# Editing a minibinder against a bacterial prolyl 4-hydroxylase-type protein

The target is a bacterial protein annotated as containing a prolyl 4-hydroxylase alpha subunit Fe(2+) 2OG dioxygenase domain. Its binding site is a mostly helical surface with an adjoining loop, where hydrophobic side chains mix with polar and positively charged ones.

Target sequence, possibly one domain of the protein: MYDDDYSGPYLKKFAIPFWRGEINDWDSKKEQLWQIFDKFKKNLVEGDQLSDYDSNRQYHFLLEGILMDDLIRVKKDFGYGDKQLRINSAWFQQYEKKHTHYVHNHGFGGFSSVLYLKFDPEHHQPTVFVAPYVSNMDGNVLEYIPEGVTEGTLIVFPTSLAHYVPVNRSEESRVILSMNIN

Starting binder, 71 residues: MIIVEATKDGVEILENDDDDDDDSEDELEFLEEVAELVITLNGVDSATFTLDGKTLTIKYDDGEIETYTLQ

Folding the sequences together gives this model.
Amino acid sequence: MYDDDYSGPYLKKFAIPFWRGEINDWDSKKEQLWQIFDKFKKNLVEGDQLSDYDSNRQYHFLLEGILMDDLIRVKKDFGYGDKQLRINSAWFQQYEKKHTHYVHNHGFGGFSSVLYLKFDPEHHQPTVFVAPYVSNMDGNVLEYIPEGVTEGTLIVFPTSLAHYVPVNRSEESRVILSMNIN
Amino acid sequence: MIIVEATKDGVEILENDDDDDDDSEDELEFLEEVAELVITLNGVDSATFTLDGKTLTIKYDDGEIETYTLQ
């Protein structure tokens, strides 16, 4: 049992930093993000989901302009000092019925993020994050399933953290904007 | 180096001074697509877009200039 006031010999070390919040001025920014999506949706390629990840994608500077005040909030909350946060890569992912994304990470260094562009809380599942260790008591995989995810939610997490998207069993499309930030 | 002028009515290629680089078709398509987006997103009447290597320069009709380094 741990709390912040404990001073005994038991130590709790290392935490996985997450940032979770809602995009400011979402109604306006949503419209702008969908215009970018609509322009480049012809580049979506179907695998386990539709994605333009493997396309020659260079629109991330437009995203920085739209999301600048949100990136400033993330920078402040992470305590980055004088380091600037930039979006260095971005792609869209569209999940139709039966689409999924197997467990993966985005390499090393910096942060990855998911912005839920179209998401039905009643029928869609959020991104599931996997701890880099298992429970020592029983060997169970430790997962973080974000609560209360809605359209306009931004989750920022370490690029090296494993995650996946459960299969979409709904007839409704689930769309995210993924961004690597450092 | 590619230069286009964009308005709400479309994109006009002013210069396409590329060599025989196989990527030139993709660069022009990208530039045209971005130009259309910028006109729409920023609500401007016109702008000139220059792509030189990885440097994108946008000159708006009010004289404002923005420069970006692409990845």

All structures and binding outcomes here are predictions from computer-built interfaces, and none is measured. Each round edits the template, meaning the best design up to that point.

## The binder's helix and the strand beside it

Is L37R favourable or unfavourable for binding? Unfavourable, the prediction says. In the template, L37 sits on the binder's first helix and nestles among the target's Q35, I36, K39, F40 and L62. With arginine, the model cannot place the binder reliably. A charge probably fits badly in this largely greasy hollow, especially beside the target's own positive K39.

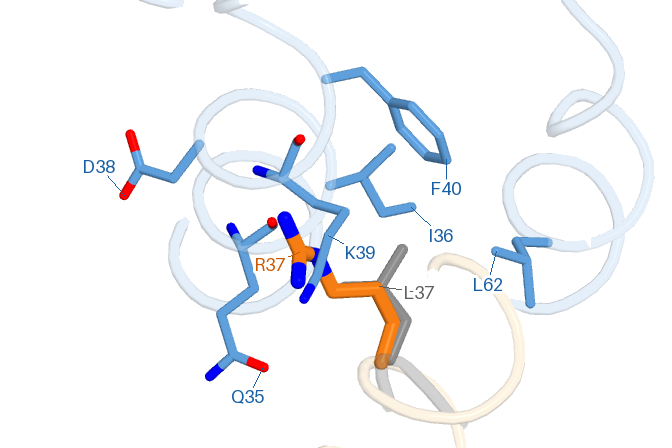
L37R laid onto the earlier pose near target Q35, I36, K39, F40 and L62, with the old side chain gray, the new one orange and target residues blue. Each close-up shows one of several predicted models, with close polar atoms joined by dashes; the text goes by what most predictions agree on, which may be fewer bonds.

Is L56F likely to make the binder stickier? No, predicted binding is about unchanged. L56, on the binder's fourth strand, rests against the target's F61. A second ring could in principle pair with that one, but the variant's pose is too uncertain to tell. The template stays.

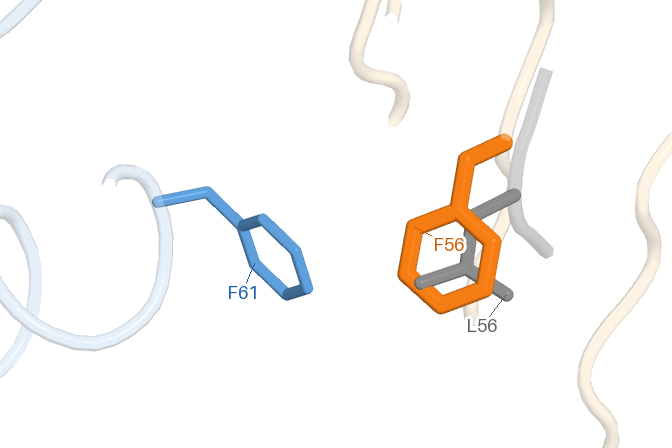
L56F beside the target's F61.

Is E36D+L37M+L56V an improvement? No, it is a predicted step backward. Binder E36 forms a salt bridge with target K39, L37 fills the hollow and L56 touches target F61. The edits shorten the acid, make the central side chain more flexible and shrink the strand contact. Any of these might loosen the fit, and without a dependable pose the blame cannot be assigned.

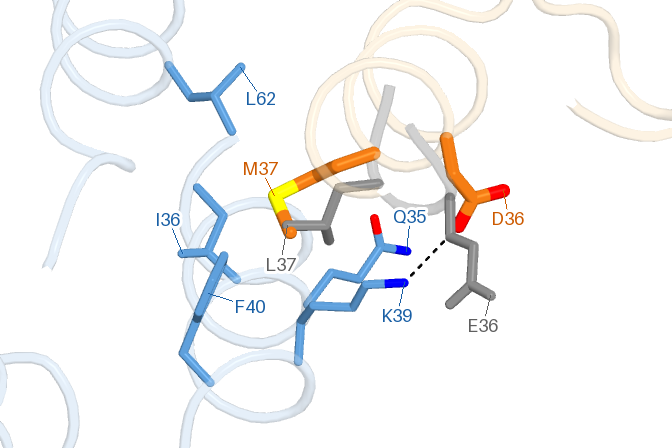
L37M and E36D near the target's Q35, I36, K39, F40 and L62.

## The two ends of the helix

Is F30Y predicted to bind more weakly than the template, or more strongly? Much more strongly, by prediction. F30, early in the binder's helix, leans on the target's Q58. Tyrosine keeps that contact, reaches target F40 and R57, and hydrogen bonds to the Q58 backbone. Binder D26, E29 and E33 also gain salt bridges to R57, while binder Q71 leaves target H60. The added hydroxyl plausibly anchors the ring against the target's loop. F30Y enters the template.

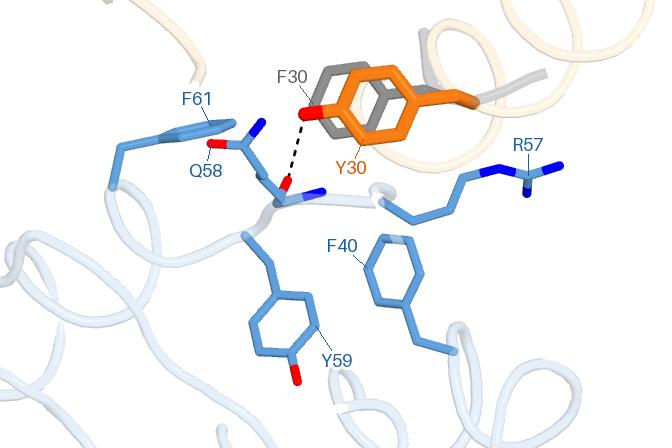
F30Y among the target's F40, R57, Q58, Y59 and F61.

What impact does N42F have on predicted binding? Positive, most likely. At the far end of the binder's helix, N42 makes no lasting contact. Phenylalanine lies across the target's L62, G65 and I66, and the backbone of binder L41 gains a hydrogen bond to target Q32. Glycine has no side chain, so G65 probably leaves room for a ring between its hydrophobic neighbours. N42F is carried forward.

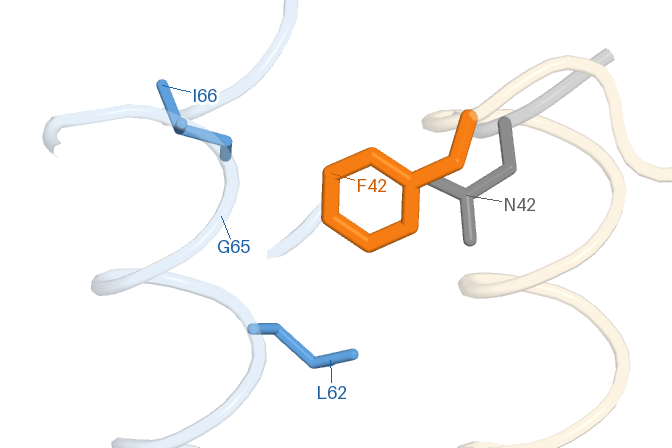
N42F against the target's L62, G65 and I66.

Consider E33D+T40A+L41I: does it raise, lower or preserve binding? It raises predicted binding. Binder E33 touches target K39 and F40 and forms salt bridges with K42 and R57. The shorter D33 gives up F40 and R57 and pairs with both lysines, K39 and K42. Binder I41 keeps target Q32 and I36 but trades Q35 for the hydrophobic I66, while position 40 only grazes Q35 either way.

Elsewhere, binder E36 settles against target K39 and binder E29 loses R57. Better charge pairing or greasier packing could explain the gain, but no edit is tested alone. All three join the template.

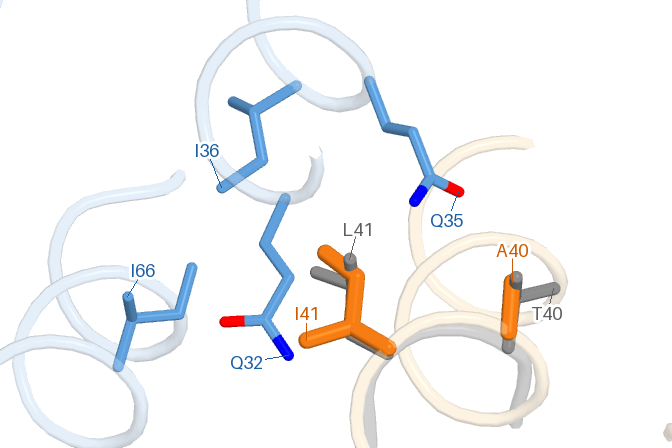
L41I and T40A near the target's Q32, Q35, I36 and I66.

## The rim and the scaffold

Is I13V+D26E+F49L favourable or unfavourable? Neither, as it looks neutral in the model. Binder positions 13 and 49 lie on strands and stay clear of the target. D26 only brushes target R57 in this template, and the longer glutamate makes a salt bridge with it, while binder F42 slips off target I66. The template is unchanged.

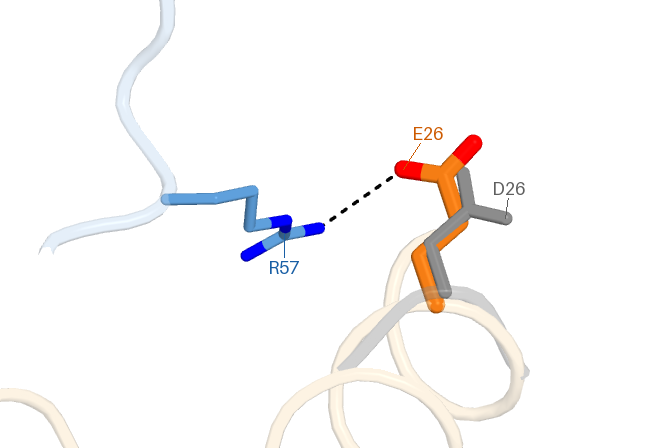
D26E beside the target's R57.

Is D62N likely to make the binder stickier? No, predicted binding is about the same. This binder loop position has no regular contact with the target as either residue, so removing its charge presumably matters little. The edit is left behind.

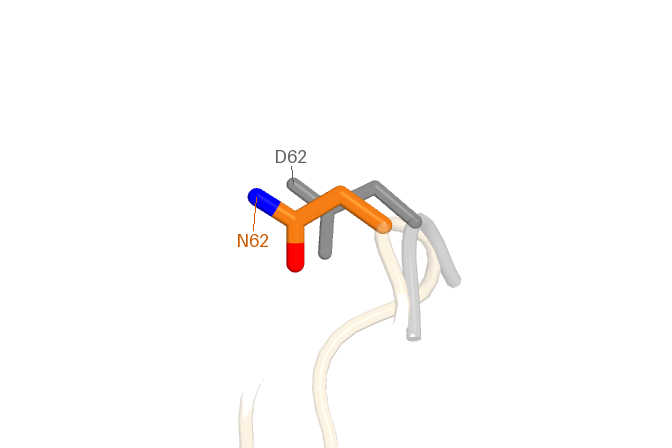
D62N, with no target residue close enough to draw.

Is D26E alone an improvement on the template? No, it is predicted to be on par. Again the glutamate turns a glancing contact with target R57 into a salt bridge. An ion pair at the rim competes with water, which may be why it earns nothing. The template keeps D26.

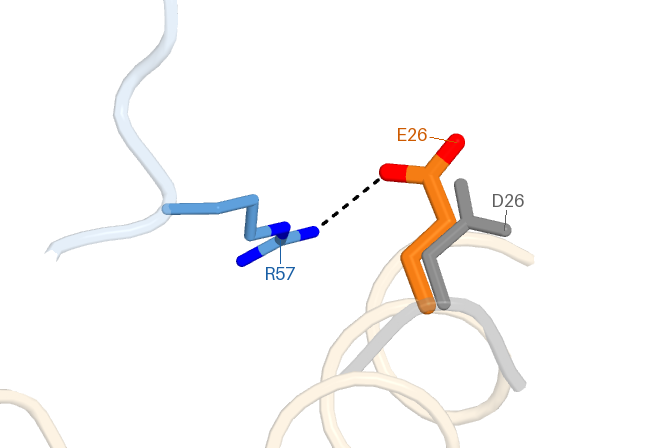
D26E and the target's R57.

## Ring positions and the binder's tail

Is D26E+E27A+F42L expected to bind more weakly or more strongly? More weakly, the model predicts. Binder E26 again pairs with target R57, and position 27 only skims R57 before and after. Leucine at 42 loses the ring's hold on target L62, G65 and I66. Since D26E is neutral alone, the lost ring is the likeliest cause, though E27A may contribute.

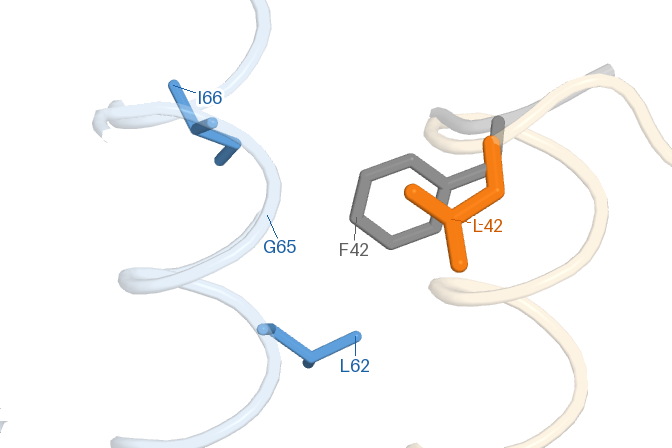
F42L near the target's L62, G65 and I66.

How does L70P affect binding? Negatively, in the prediction. In the binder's tail, both leucine and proline touch target Q58, but the neighbouring binder Q71 loses its backbone hydrogen bond to that residue. Binder L37 also loses target F40 and binder F42 loses I66, although binder E29 gains packing against K42. Proline restricts the backbone, which may shift the tail and the whole fit with it.

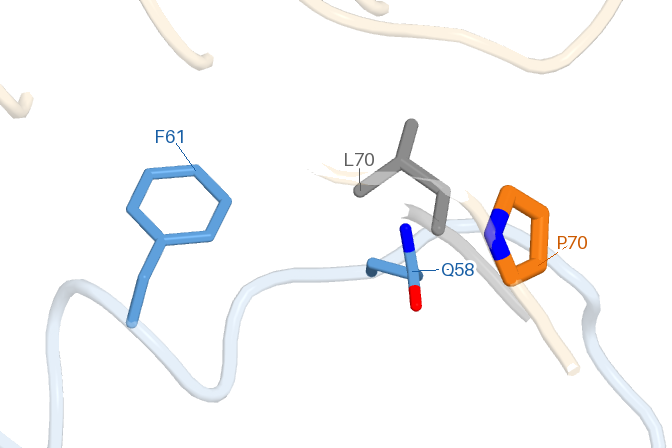
L70P near the target's Q58 and F61.

Does E27V+Y30R+Y68W raise, lower or preserve binding? It lowers predicted binding sharply. Binder R30 abandons the tyrosine's contacts with target F40, R57 and Q58, and bonds to the backbone of N56 instead. V27 loses a faint contact with R57, while W68, on the binder's fifth strand, keeps target F61 and adds E64.

Binder D33 also loses its salt bridge to K39, and binder F42 lifts off G65 and I66. Losing the tyrosine is the natural suspect, given its earlier gain, but these edits are not separated.

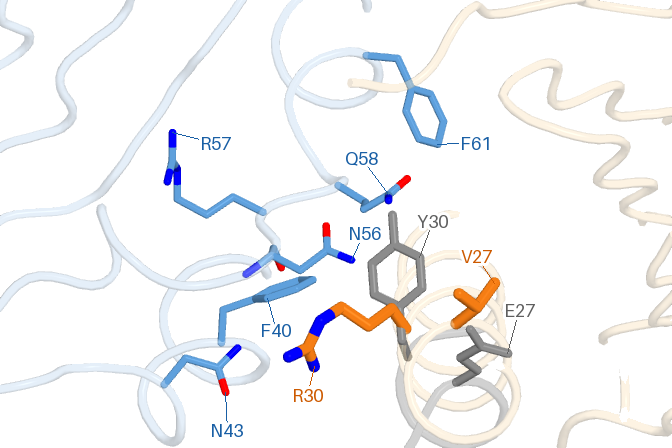
Y30R and E27V near the target's F40, N56, R57, Q58 and F61.

Is D26W+A40N+Q71Y favourable or unfavourable? It is predicted to be unfavourable. Binder W26 swaps a light touch on target R57 for contact with N56, and N40 grazes Q35 just as alanine does. Binder Y71 retains the backbone bond to Q58, adds a hydrogen bond to R57 and lies against Q58 and H60. Binder Y30, however, loses R57. The new rings may disturb its seat, but the contacts do not clearly explain the decline.

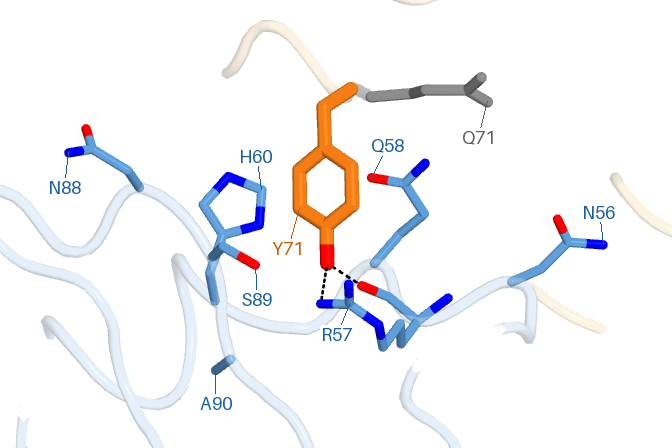
Q71Y near the target's R57, Q58, H60 and N88.

## The middle of the helix and its neighbours

Is L37F likely to make the binder stickier? No, it is predicted to be far less sticky. Binder L37 fits among target Q35, I36, K39, F40 and L62, whereas phenylalanine yields no trustworthy pose. Together with the arginine result, this suggests that the hollow selects for size and shape, and that being hydrophobic is not enough.

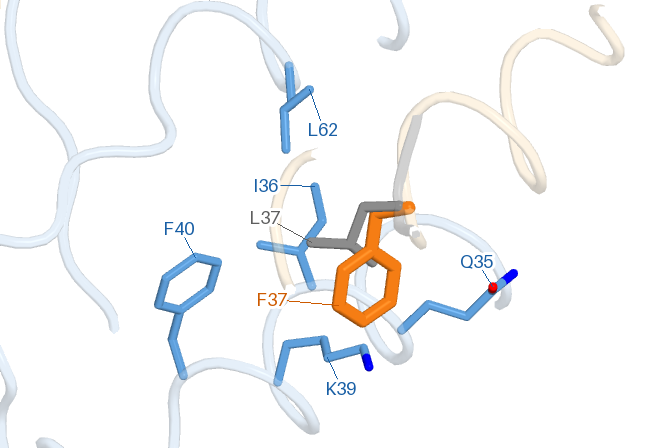
L37F laid onto the earlier pose, among the target's Q35, I36, K39, F40 and L62.

Is E29R+Y30M+Q71N an improvement? No, it is a large predicted step backward. Binder E29 has a salt bridge to target K42, which the like-charged arginine cannot make. Binder M30 touches N56 and Q58 but loses F40, R57 and the hydrogen bond. Binder N71 keeps its backbone bond to Q58 and adds a bond to the backbone of N88.

Binder I58 gains target F61, but D33 loses its salt bridge to K39 and E36 its packing there. The charge reversal and the missing tyrosine are both plausible causes.

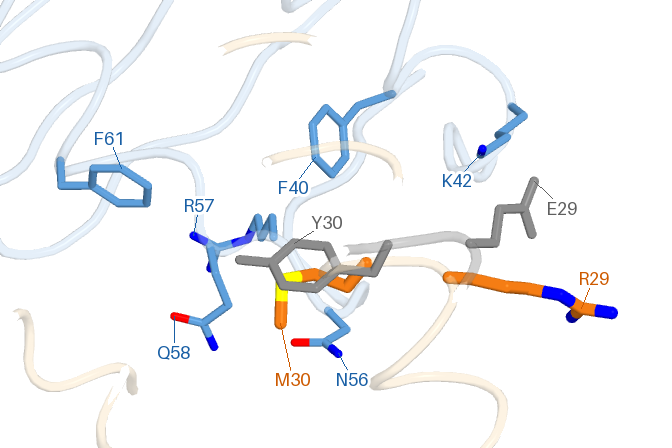
Y30M and E29R near the target's F40, K42, N56, R57 and Q58.

## The binder's acidic loop, sheet and helix face

Is D21S predicted to bind more weakly or more strongly? Probably neither. Position 21 lies in the acidic loop before the binder's helix, and neither aspartate nor serine engages the target. The template stays as it is.

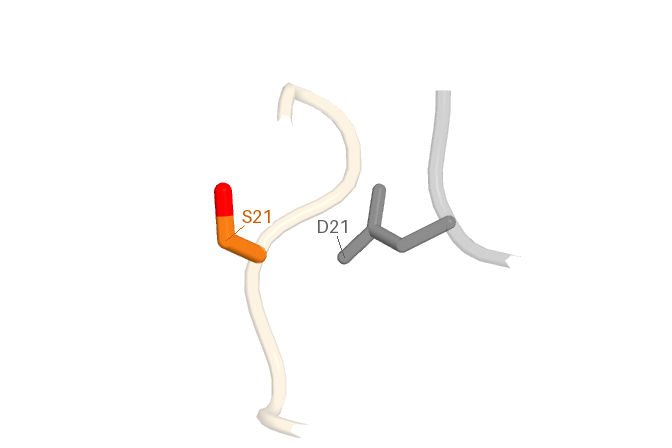
D21S, with the old binder laid onto the new pose and no target residue close enough to draw.

What is the predicted impact of E15K? Negligible, most likely. This position on the binder's second strand is out of contact before and after, which probably explains why even a charge reversal is tolerated. It is not carried forward.

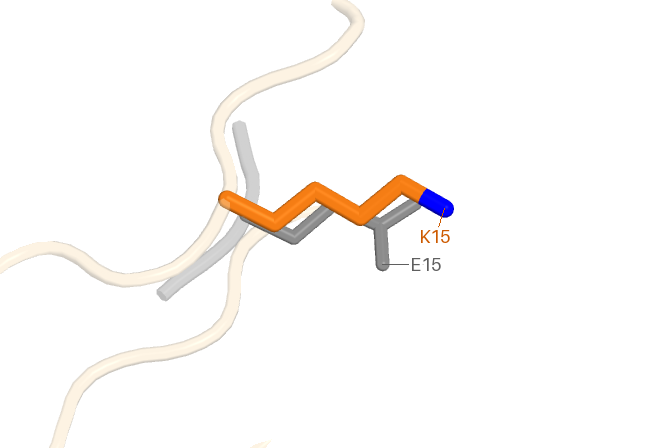
E15K, with no target residue near enough to show.

Consider V34F+E36L+F42W: does it raise, lower or preserve binding? It lowers it greatly, by prediction. Binder V34 touches target F61, whereas F34 contacts L62 instead, and binder L56 loses F61 too. L36 gives up the salt bridge to target K39 and hardly reaches it. Binder W42 still covers L62, G65 and I66. The losses at F61 and K39 offer an explanation, but the tryptophan's own effect is unknown.

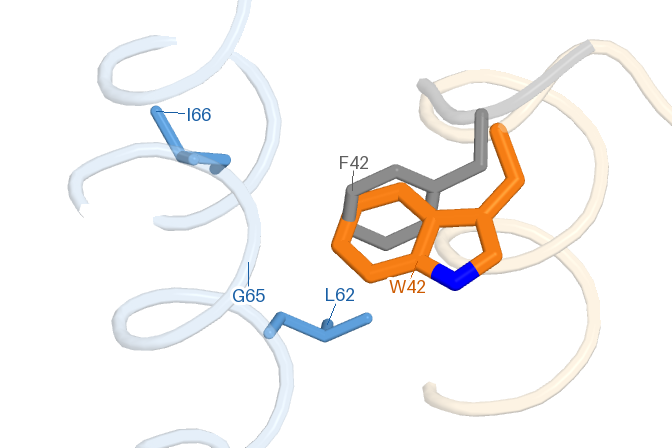
F42W against the target's L62, G65 and I66.

## What this target wants

The best design carries F30Y+E33D+T40A+L41I+N42F. It is predicted to bind far better than the starting binder, and its interface is modelled with confidence.

Its sequence: MIIVEATKDGVEILENDDDDDDDSEDELEYLEDVAELVIAIFGVDSATFTLDGKTLTIKYDDGEIETYTLQ

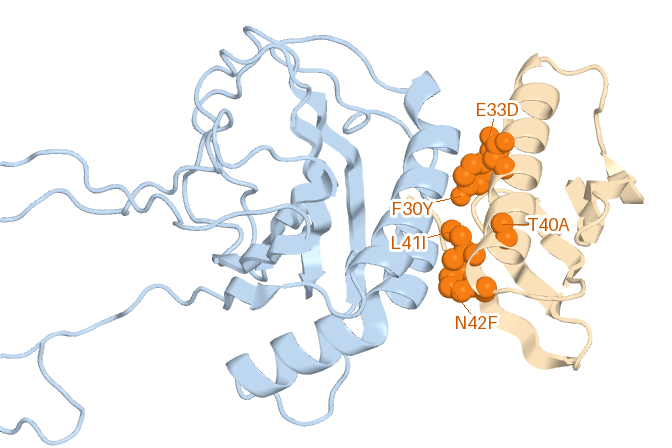
The whole final complex, with the target pale blue, the binder pale orange and side chains that differ from the start as orange spheres.

The predictions favour a helix with a leucine in the middle and a ring toward each end. Binder L37 fills the hollow by target I36, F40 and L62. Y30 offers a ring and a hydroxyl to the target's R57 and Q58 loop, and F42 covers L62, G65 and I66, with binder I41 alongside.

Around these, the predictions favour keeping acids at binder positions 29, 33 and 36, facing target K39 and K42. Binder V34, L56 and Y68 supply hydrophobic contact with target F61, while the tail holds Q58.

They argue against arginine or phenylalanine at binder position 37 and proline at 70. Replacing Y30 or F42, or removing the acids that face the lysines, also looks risky, though that evidence comes from combined edits. An extra salt bridge from position 26 and edits away from the interface bring no predicted gain.